# Side-chain swaps in an antibody against an aphid homeodomain-only protein

The antibody Fv reviewed here covers an acidic, mostly helical surface of the homeodomain-only protein from Aphidinae. Glutamates lie among small and aliphatic side chains, beside a loop with exposed backbone. All structures and binding effects are computed rather than measured, and may be mistaken.

Target sequence: MDFSNKAANNNIPLSDEVLEVLESQFNKVKTLHSTDLEIIAAELGVRDNDVKMWYTNRLAAWRRSQGLSDCFGQL

Starting Fv: VH: QVQLVQSGAEVKKPGASVKVSCKAFGYTFTDNVMHWVRQAPGQGLEWVGWILPKKGDTRYAQKFQGRVTMTRDTSISTAYMELSRLRSDDTAVYYCARLKQGRGPRLDSWGQGTMVTVSS VL: DIQMTQSPSSVSASVGDRVTIACQASQYIRSFLNWYQQRPGKAPQLLIYAASNLASGVPSRFSGSGSGTDFTLTINSLQPEDFATYYCQQSLLPPWTFGGGTKLEIK

Predicted starting complex, target first:
């Protein structure tokens, strides 16, 4: 029942279409550099900070889904 | 007040190259993406590409890939577009335009345009 | 690529008239639609962004509406300086394509 839940992404003002692009990029590479995020923001016409904030949140969620036991003390 | 000032008109022969400049005033040049858009006589607007001035990253429309190069000189707040192997159908006014990023992305400031005429 | 179709390609009108110009996207673009005005011999200028927001300094006689694929620019009470060519542009996904333009001429 989350049909109208466009602000569920921590109130980051990104459209569903932009979010689909960001999700696709995240699935390709989990460790994007800040420069790459600036390029993605430039291409999509969105603010750099909104993309960076989304990516930080998304990466944290992915790490939680992978289990913290294998991530402790390792790169 | 944001202002983009472009270099003057150019006349070129087929096969030559042209380099158009766009000097930015009234904002921090490295803060915004710069787009290039052209308009053939009597025709509509056609996107050429963009440059991110901070580190020089670019994207080009597929039809121009391999013929266009966008650069910048941040010390003089100037963007450049070079188009090589010119043909008569490259005759157009070439505009630089600043991208305002955000929820409603838009080209909020335009240069005056540079007429490039390609004729034999 | 998302194609943008404007109609009509030209329109004749008199000072004081109300004019509407249509723009249609080939796929859903939400409200990521800009309008630009280009007077003869001049660079384009931003008129409306995100379908309905007036750019700074644009008179209130201009308005934009629509979402999804169908968009409208309305000019209420045409003034002599409004005779120009108008372009829509989608800004959802690159490449950010322009419509073919609508030339507004004095009757």
């Amino acid at each position: 029942m989350d049909f109208s839940n466009k602000a569920a992404n921590n109130n980051i003002p990104l459209s569903d279409e932009v979010l689909e692009v960001l999700e696709s990029q995240f699935n390709k590479v989990k460790t994007l550099h800040s420069t790459d995020l600036e390029i993605i923001a430039a291409e999509l016409g969105v603010r750099d900070n909104d993309v960076k904030m989304w990516y930080t949140n998304r990466l944290a969620a992915w790490r939680r889904s992978q289990g913290l036991s294998d991530c402790f003390g390792q790169l | 007040q944001v202002q983009l000032v472009q270099s003057g008109a150019e006349v070129k022969k087929p096969g030559a190259s042209v380099k158009v400049s766009c000097k930015a005033f009234g904002y921090t040049f490295t803060d915004n993406v710069m787009h290039w858009v052209r308009q053939a006589p009597g025709q509509g607007l056609e996107w050429v590409g963009w440059i991110l001035p901070k580190k020089g990253d670019t994207r080009y429309a597929q039809k121009f890939q391999g013929r266009v190069t966008m650069t910048r000189d941040t010390s003089i707040s100037t963007a450049y577009m070079e188009l090589s192997r010119l043909r008569s159908d490259d005759t157009a006014v070439y505009y630089c335009a600043r991208l305002k990023q955000g929820r409603g992305p838009r080209l909020d400031s335009w240069g005056q345009g540079t007429m490039v005429t390609v004729s034999s | 690529d998302i194609q943008m179709t404007q109609s009509p390609s030209s329109v004749s009108a008199s000072v004081g008239d109300r004019v509407t110009i249509a723009c249609q996207a080939s796929q859903y673009i939400r409200s990521f639609l800009n309008w630009y005005q280009q007077r003869p011999g001049k660079a384009p200028q931003l008129l409306i962004y995100a379908a309905s927001n007036l750019a700074s300094g644009v008179p209130s006689r201009f308005s934009g509406s629509g979402s999804g694929t169908d968009f409208t620019l309305t000019i209420n009470s045409l003034q002599p300086e409004d005779f120009a060519t108008y372009y829509c542009q989608q800004s959802l996904l690159p490449p950010w394509t322009f419509g073919g333009g609508t030339k507004l001429e004095i009757k």

Binder residues carry HC for heavy chain or LC for light chain, and unprefixed residues belong to the target. Numbering is sequential along each chain.

In the starting model, HC CDR2 lies along the helix spanning Thr35 to Glu43, and HC CDR3 meets the loop at Gly45. LC CDR1 sits near Glu17, while LC CDR3 reaches Glu43 and Leu44. Each variant is built on the running best, initially this Fv, and compared with it.

## HC Q101M / LC R30S

With HC Q101M and LC R30S, predicted binding is greatly reduced. HC Gln101 lies against Gly45 and hydrogen-bonds to the Val46 backbone, while LC Arg30 forms a salt bridge with Glu17. Neither replacement offers the same polar chemistry, but the variant has no reliable pose and neither swap can be blamed alone.

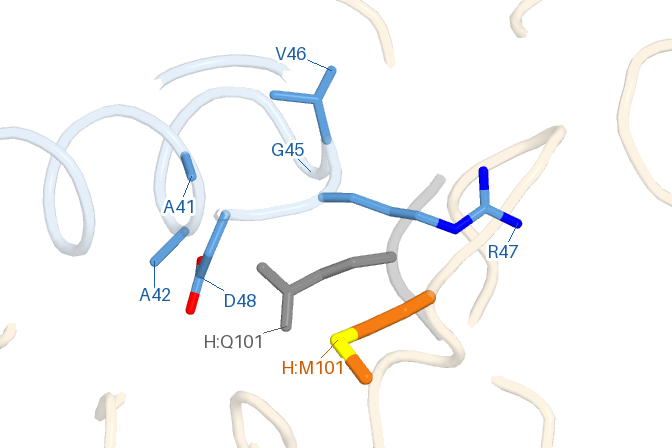
HC Q101M is overlaid on the earlier pose near Gly45 and Val46, with the old side chain gray, the new one orange and target residues blue. Here and below, any dashes link polar atoms that lie close in one sampled model; some don't hold up in repeat predictions, and the text doesn't count them.

## HC D57Y / LC P94N

The variant carrying HC D57Y and LC P94N is predicted to bind better. HC Asp57 touches only Ile39, whereas tyrosine covers Thr35, Glu38 and Ile39 and hydrogen-bonds to Glu38. LC Asn94 turns proline's packing against Glu43 into a hydrogen bond.

The pose shifts, so that HC Lys55 trades its Thr35 hydrogen bond for a Glu38 salt bridge and HC Gln101 loses its bond to Val46. Removing a negative charge and adding donors plausibly suits this acidic helix, though the credit cannot be divided. Both swaps enter the running best.

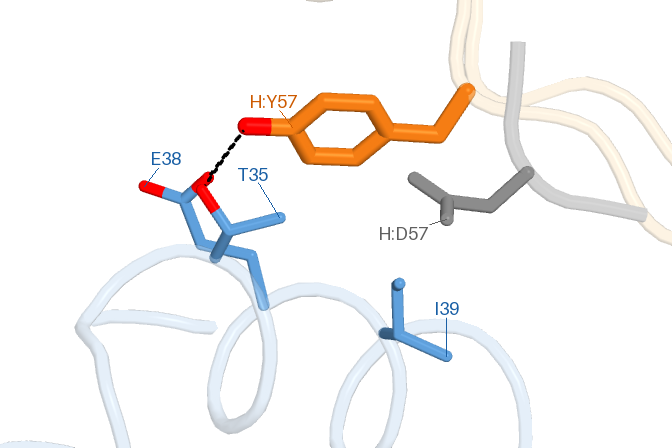
HC D57Y is shown beside Thr35, Glu38 and Ile39.

## LC W96R

LC W96R improves predicted binding. The CDR3 tryptophan only grazes Glu43 in the running best, while arginine hydrogen-bonds to that residue's backbone. Elsewhere, HC Arg103 gains a salt bridge with Glu17. A long, flexible donor may reach the backbone carbonyl more easily than a rigid indole can. The swap is carried forward.

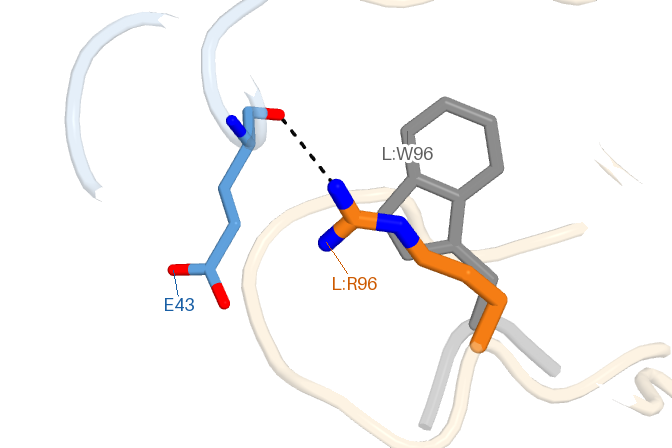
LC W96R is shown next to Glu43.

## LC F32W

Predicted binding is reduced by LC F32W. The CDR1 phenylalanine rests against Glu17, Val21 and Leu44, and tryptophan keeps these neighbors while adding Val18. The contacts do not explain the loss, although the larger ring may fit less comfortably. Phenylalanine stays.

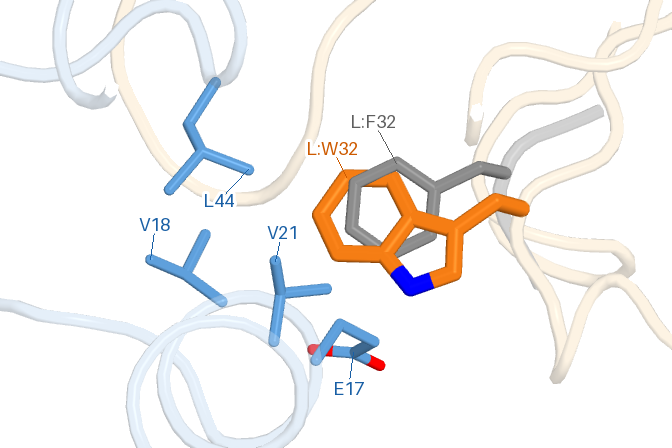
LC F32W appears among Glu17, Val18, Val21 and Leu44.

## HC K100Q / LC R96L

Combining HC K100Q with LC R96L sharply reduces predicted binding and leaves the pose uncertain. HC Lys100 only brushes Gly45, while LC Arg96 makes a bond to the Glu43 backbone that leucine's side chain cannot. Each swap also removes a positive charge, which may matter against an acidic target. Neither is kept.

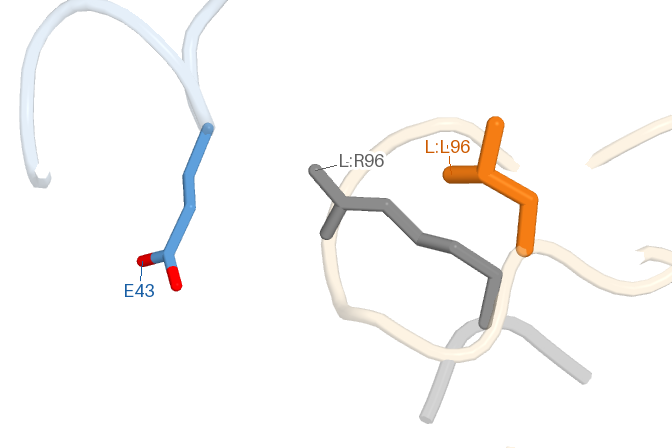
LC R96L is drawn with Glu43.

## HC R103Y

With HC R103Y alone, the Fv is predicted to bind far worse. The CDR3 arginine has a backbone hydrogen bond to Ser15 and a salt bridge with Glu17, whereas tyrosine finds no lasting contact. A new salt bridge from HC Arg59 to Glu43 does not compensate. The cause could be the lost charge or an altered loop shape as much as those particular bonds. Arginine is retained.

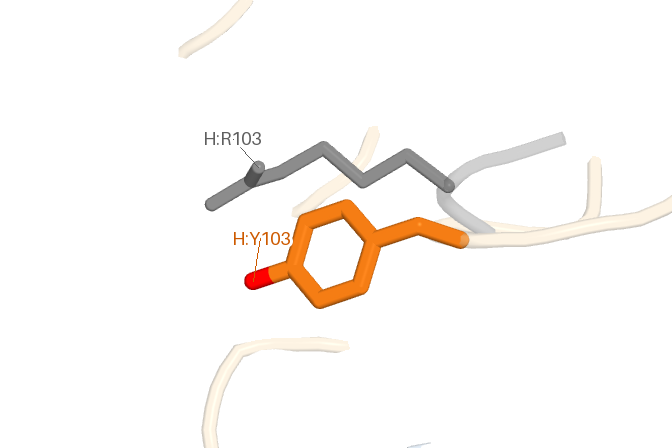
HC R103Y is shown with the old binder laid onto the new pose and no target residue near enough to draw.

## HC W50Y / HC G102L

HC W50Y together with HC G102L greatly reduces predicted binding. HC Trp50 spans Ile39, Ala42 and Glu43, and HC Gly102 bonds backbone to backbone with Gly45. The variant cannot be placed reliably. Tyrosine may cover less of the helix, leucine may crowd the loop, or both, and the pair is dropped.

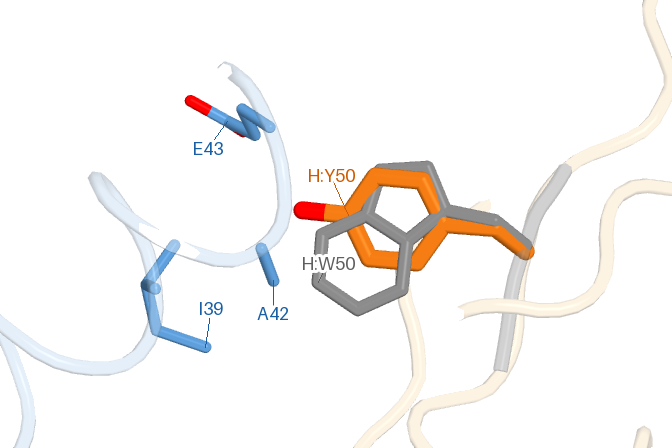
HC W50Y is overlaid on the earlier pose beside Ile39, Ala42 and Glu43.

## HC R59E / LC R96A

The HC R59E and LC R96A variant is predicted to bind much worse. The original arginines contact Ile39 and the Glu43 backbone, respectively, and no dependable pose emerges without them. Glutamate near Glu43 could be repelled, and alanine has no side-chain donor. The running best keeps both arginines.

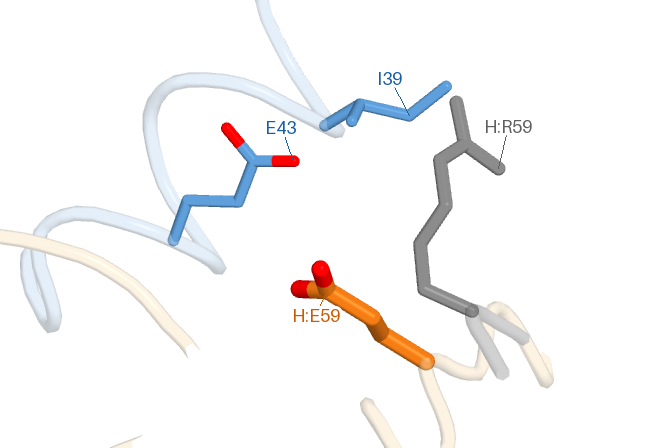
HC R59E appears with Ile39 and Glu43.

## LC N94P / LC R96Y

Predicted binding is essentially unchanged by LC N94P with LC R96Y. Both positions give up hydrogen bonds to Glu43 for glancing contact. However, HC Trp50 gains a hydrogen bond to Glu43, and HC Arg59 leaves Ile39 to form a salt bridge with the same glutamate. The heavy chain appears to compensate, suggesting that Glu43 can be satisfied from either side. The swaps are not adopted.

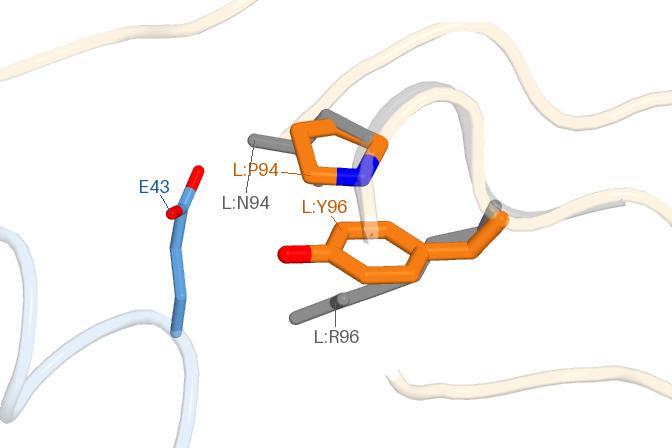
LC N94P and LC R96Y are shown with Glu43.

## HC Q101M / LC S31T

HC Q101M plus LC S31T leaves predicted binding about the same. Methionine extends glutamine's Gly45 contact to Val46 and Arg47, while threonine, like serine, only skims Glu17. Meanwhile HC Arg103 loses its bonds to Ser15 and Glu17, so gains and losses may cancel. The running best stands.

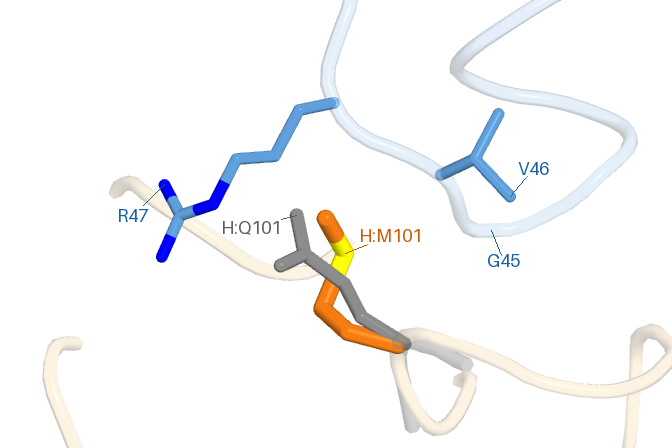
HC Q101M is drawn alongside Gly45, Val46 and Arg47.

## HC K55H / LC R96L

A large reduction in predicted binding follows HC K55H with LC R96L. Histidine, shorter and mostly neutral, is unlikely to preserve lysine's Glu38 salt bridge, and leucine cannot replace arginine's bond to the Glu43 backbone. With no trustworthy pose, these explanations remain inferences. Both swaps are set aside.

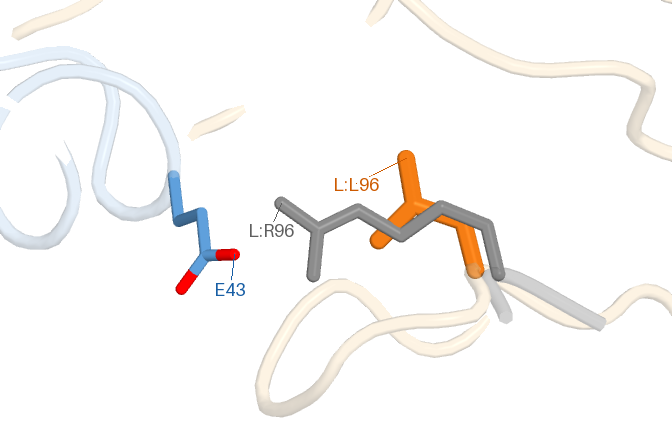
LC R96L is overlaid on the earlier pose near Glu43.

## HC V33M / LC R96K

The Fv with HC V33M and LC R96K is predicted to bind worse. HC Val33 in CDR1 sits against Ala42, but methionine meets Glu43 in a shifted pose. Lysine forms a salt bridge with Glu43 in place of arginine's backbone bond. HC Trp50 loses contact with Ala42 and Glu43, and HC Lys54 loses a salt bridge with Asp48. These losses may outweigh the new ion pair, and neither swap is kept.

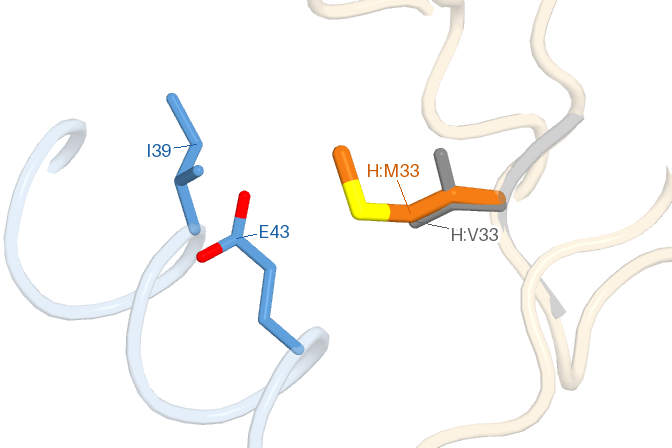
HC V33M is shown near Ile39 and Glu43, with the old binder laid onto the new pose.

## HC G102Y

On its own, HC G102Y greatly reduces predicted binding. Glycine brings the CDR3 backbone close enough to bond with Gly45, whereas the tyrosine variant has no reliable placement. As with the earlier leucine, a bulky side chain may obstruct that approach or disfavor the loop's conformation. Glycine remains.

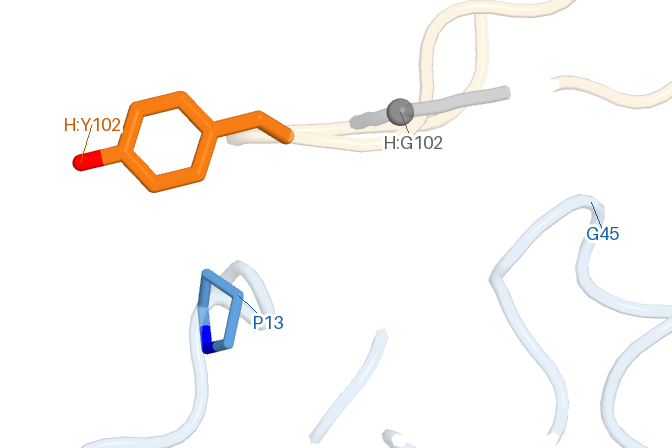
HC G102Y appears with Pro13 and Gly45.

## HC Y57L / LC F32L

Predicted binding falls steeply with HC Y57L and LC F32L, and the pose is unresolved. The swaps remove the tyrosine that bonds to Glu38 and the phenyl ring lying against Val21 and Leu44. Leucine is hydrophobic but lacks both a flat face and a hydroxyl, so shape or hydrogen bonding may be at stake. Both aromatics stay.

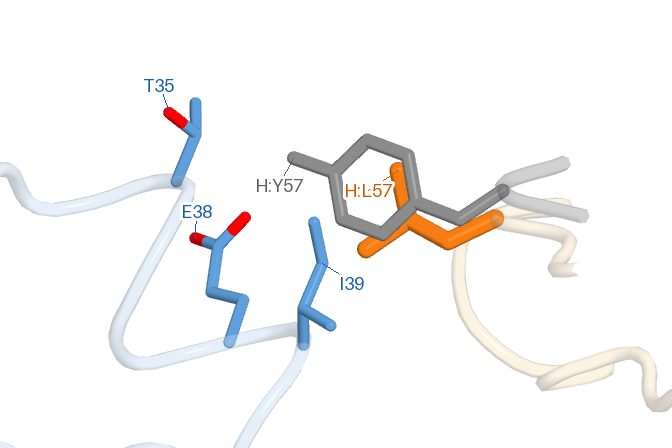
HC Y57L is drawn beside Thr35, Glu38 and Ile39.

## LC R30Q / LC N94Y

Pairing LC R30Q with LC N94Y gives a variant predicted to bind far worse. In the running best, LC Arg30 forms a salt bridge with Glu20 and LC Asn94 hydrogen-bonds to Glu43. Glutamine lacks the charge and tyrosine may be too large, but there is no dependable pose to distinguish these possibilities. Neither goes forward.

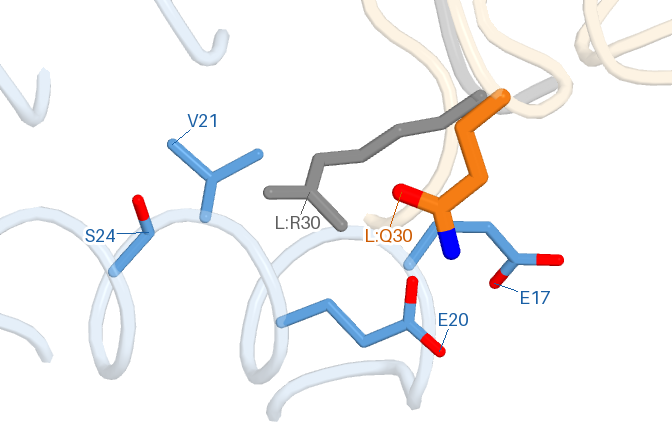
LC R30Q is overlaid on the earlier pose near Glu17, Glu20, Val21 and Ser24.

## HC Q101M / LC S91A

With HC Q101M and LC S91A, predicted binding is improved. Methionine adds Ala41 and Ala42 to glutamine's Gly45 contact, a reasonable match for a flexible nonpolar side chain. HC Arg103 releases Ser15 and Glu17, and both it and HC Gly104 gain backbone hydrogen bonds to the Gly45 backbone.

Neither serine nor alanine at LC position 91 makes a persistent target contact. Because methionine brings no predicted gain in its other pairings, alanine may help indirectly, but no variant isolates either swap. Both join the running best.

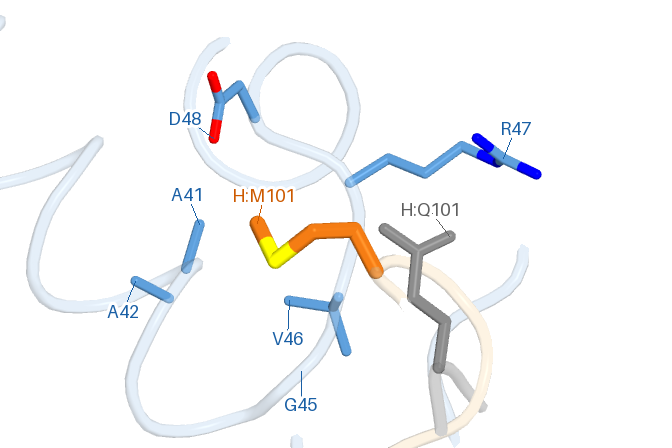
HC Q101M is shown with Ala41, Ala42 and Gly45 through Asp48.

## The resulting design

The overall best carries HC D57Y/Q101M and LC S91A/P94N/W96R. It is predicted to bind far better than the starting Fv, with moderate confidence in the modelled interface.

Final Fv: VH: QVQLVQSGAEVKKPGASVKVSCKAFGYTFTDNVMHWVRQAPGQGLEWVGWILPKKGYTRYAQKFQGRVTMTRDTSISTAYMELSRLRSDDTAVYYCARLKMGRGPRLDSWGQGTMVTVSS VL: DIQMTQSPSSVSASVGDRVTIACQASQYIRSFLNWYQQRPGKAPQLLIYAASNLASGVPSRFSGSGSGTDFTLTINSLQPEDFATYYCQQALLNPRTFGGGTKLEIK

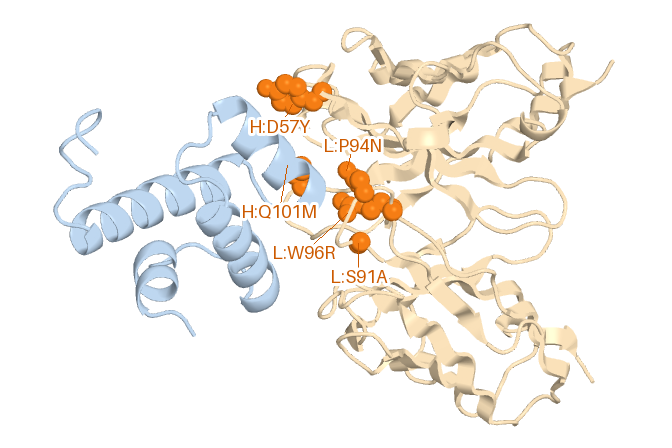
The whole final complex shows the target in pale blue, the binder in pale orange and side chains that differ from the start as orange spheres.

## What this target wants from a binder

Along the helix from Thr35 to Glu43, the predictions favor broad aromatic side chains, HC Trp50 and HC Tyr57, with compact HC Val33 against Ala42. Over Val21 and Leu44, they prefer LC Phe32 to a larger ring.

Around the glutamates, they favor cations and hydrogen-bond donors: HC Lys55 for Glu38, LC Arg30 for Glu20, and LC Asn94 and LC Arg96 for Glu43. That last pair appears replaceable when the heavy chain engages Glu43 instead.

At Gly45, the favored arrangement is close backbone pairing with HC CDR3. It keeps HC Gly102 and HC Arg103, with nonpolar HC Met101 alongside and LC Ala91 accompanying it.

The predictions argue against bulk at HC position 102 and tyrosine at HC position 103. Paired swaps also warn, less specifically, against shrinking the interface aromatics or stripping positive charge from the binding surface.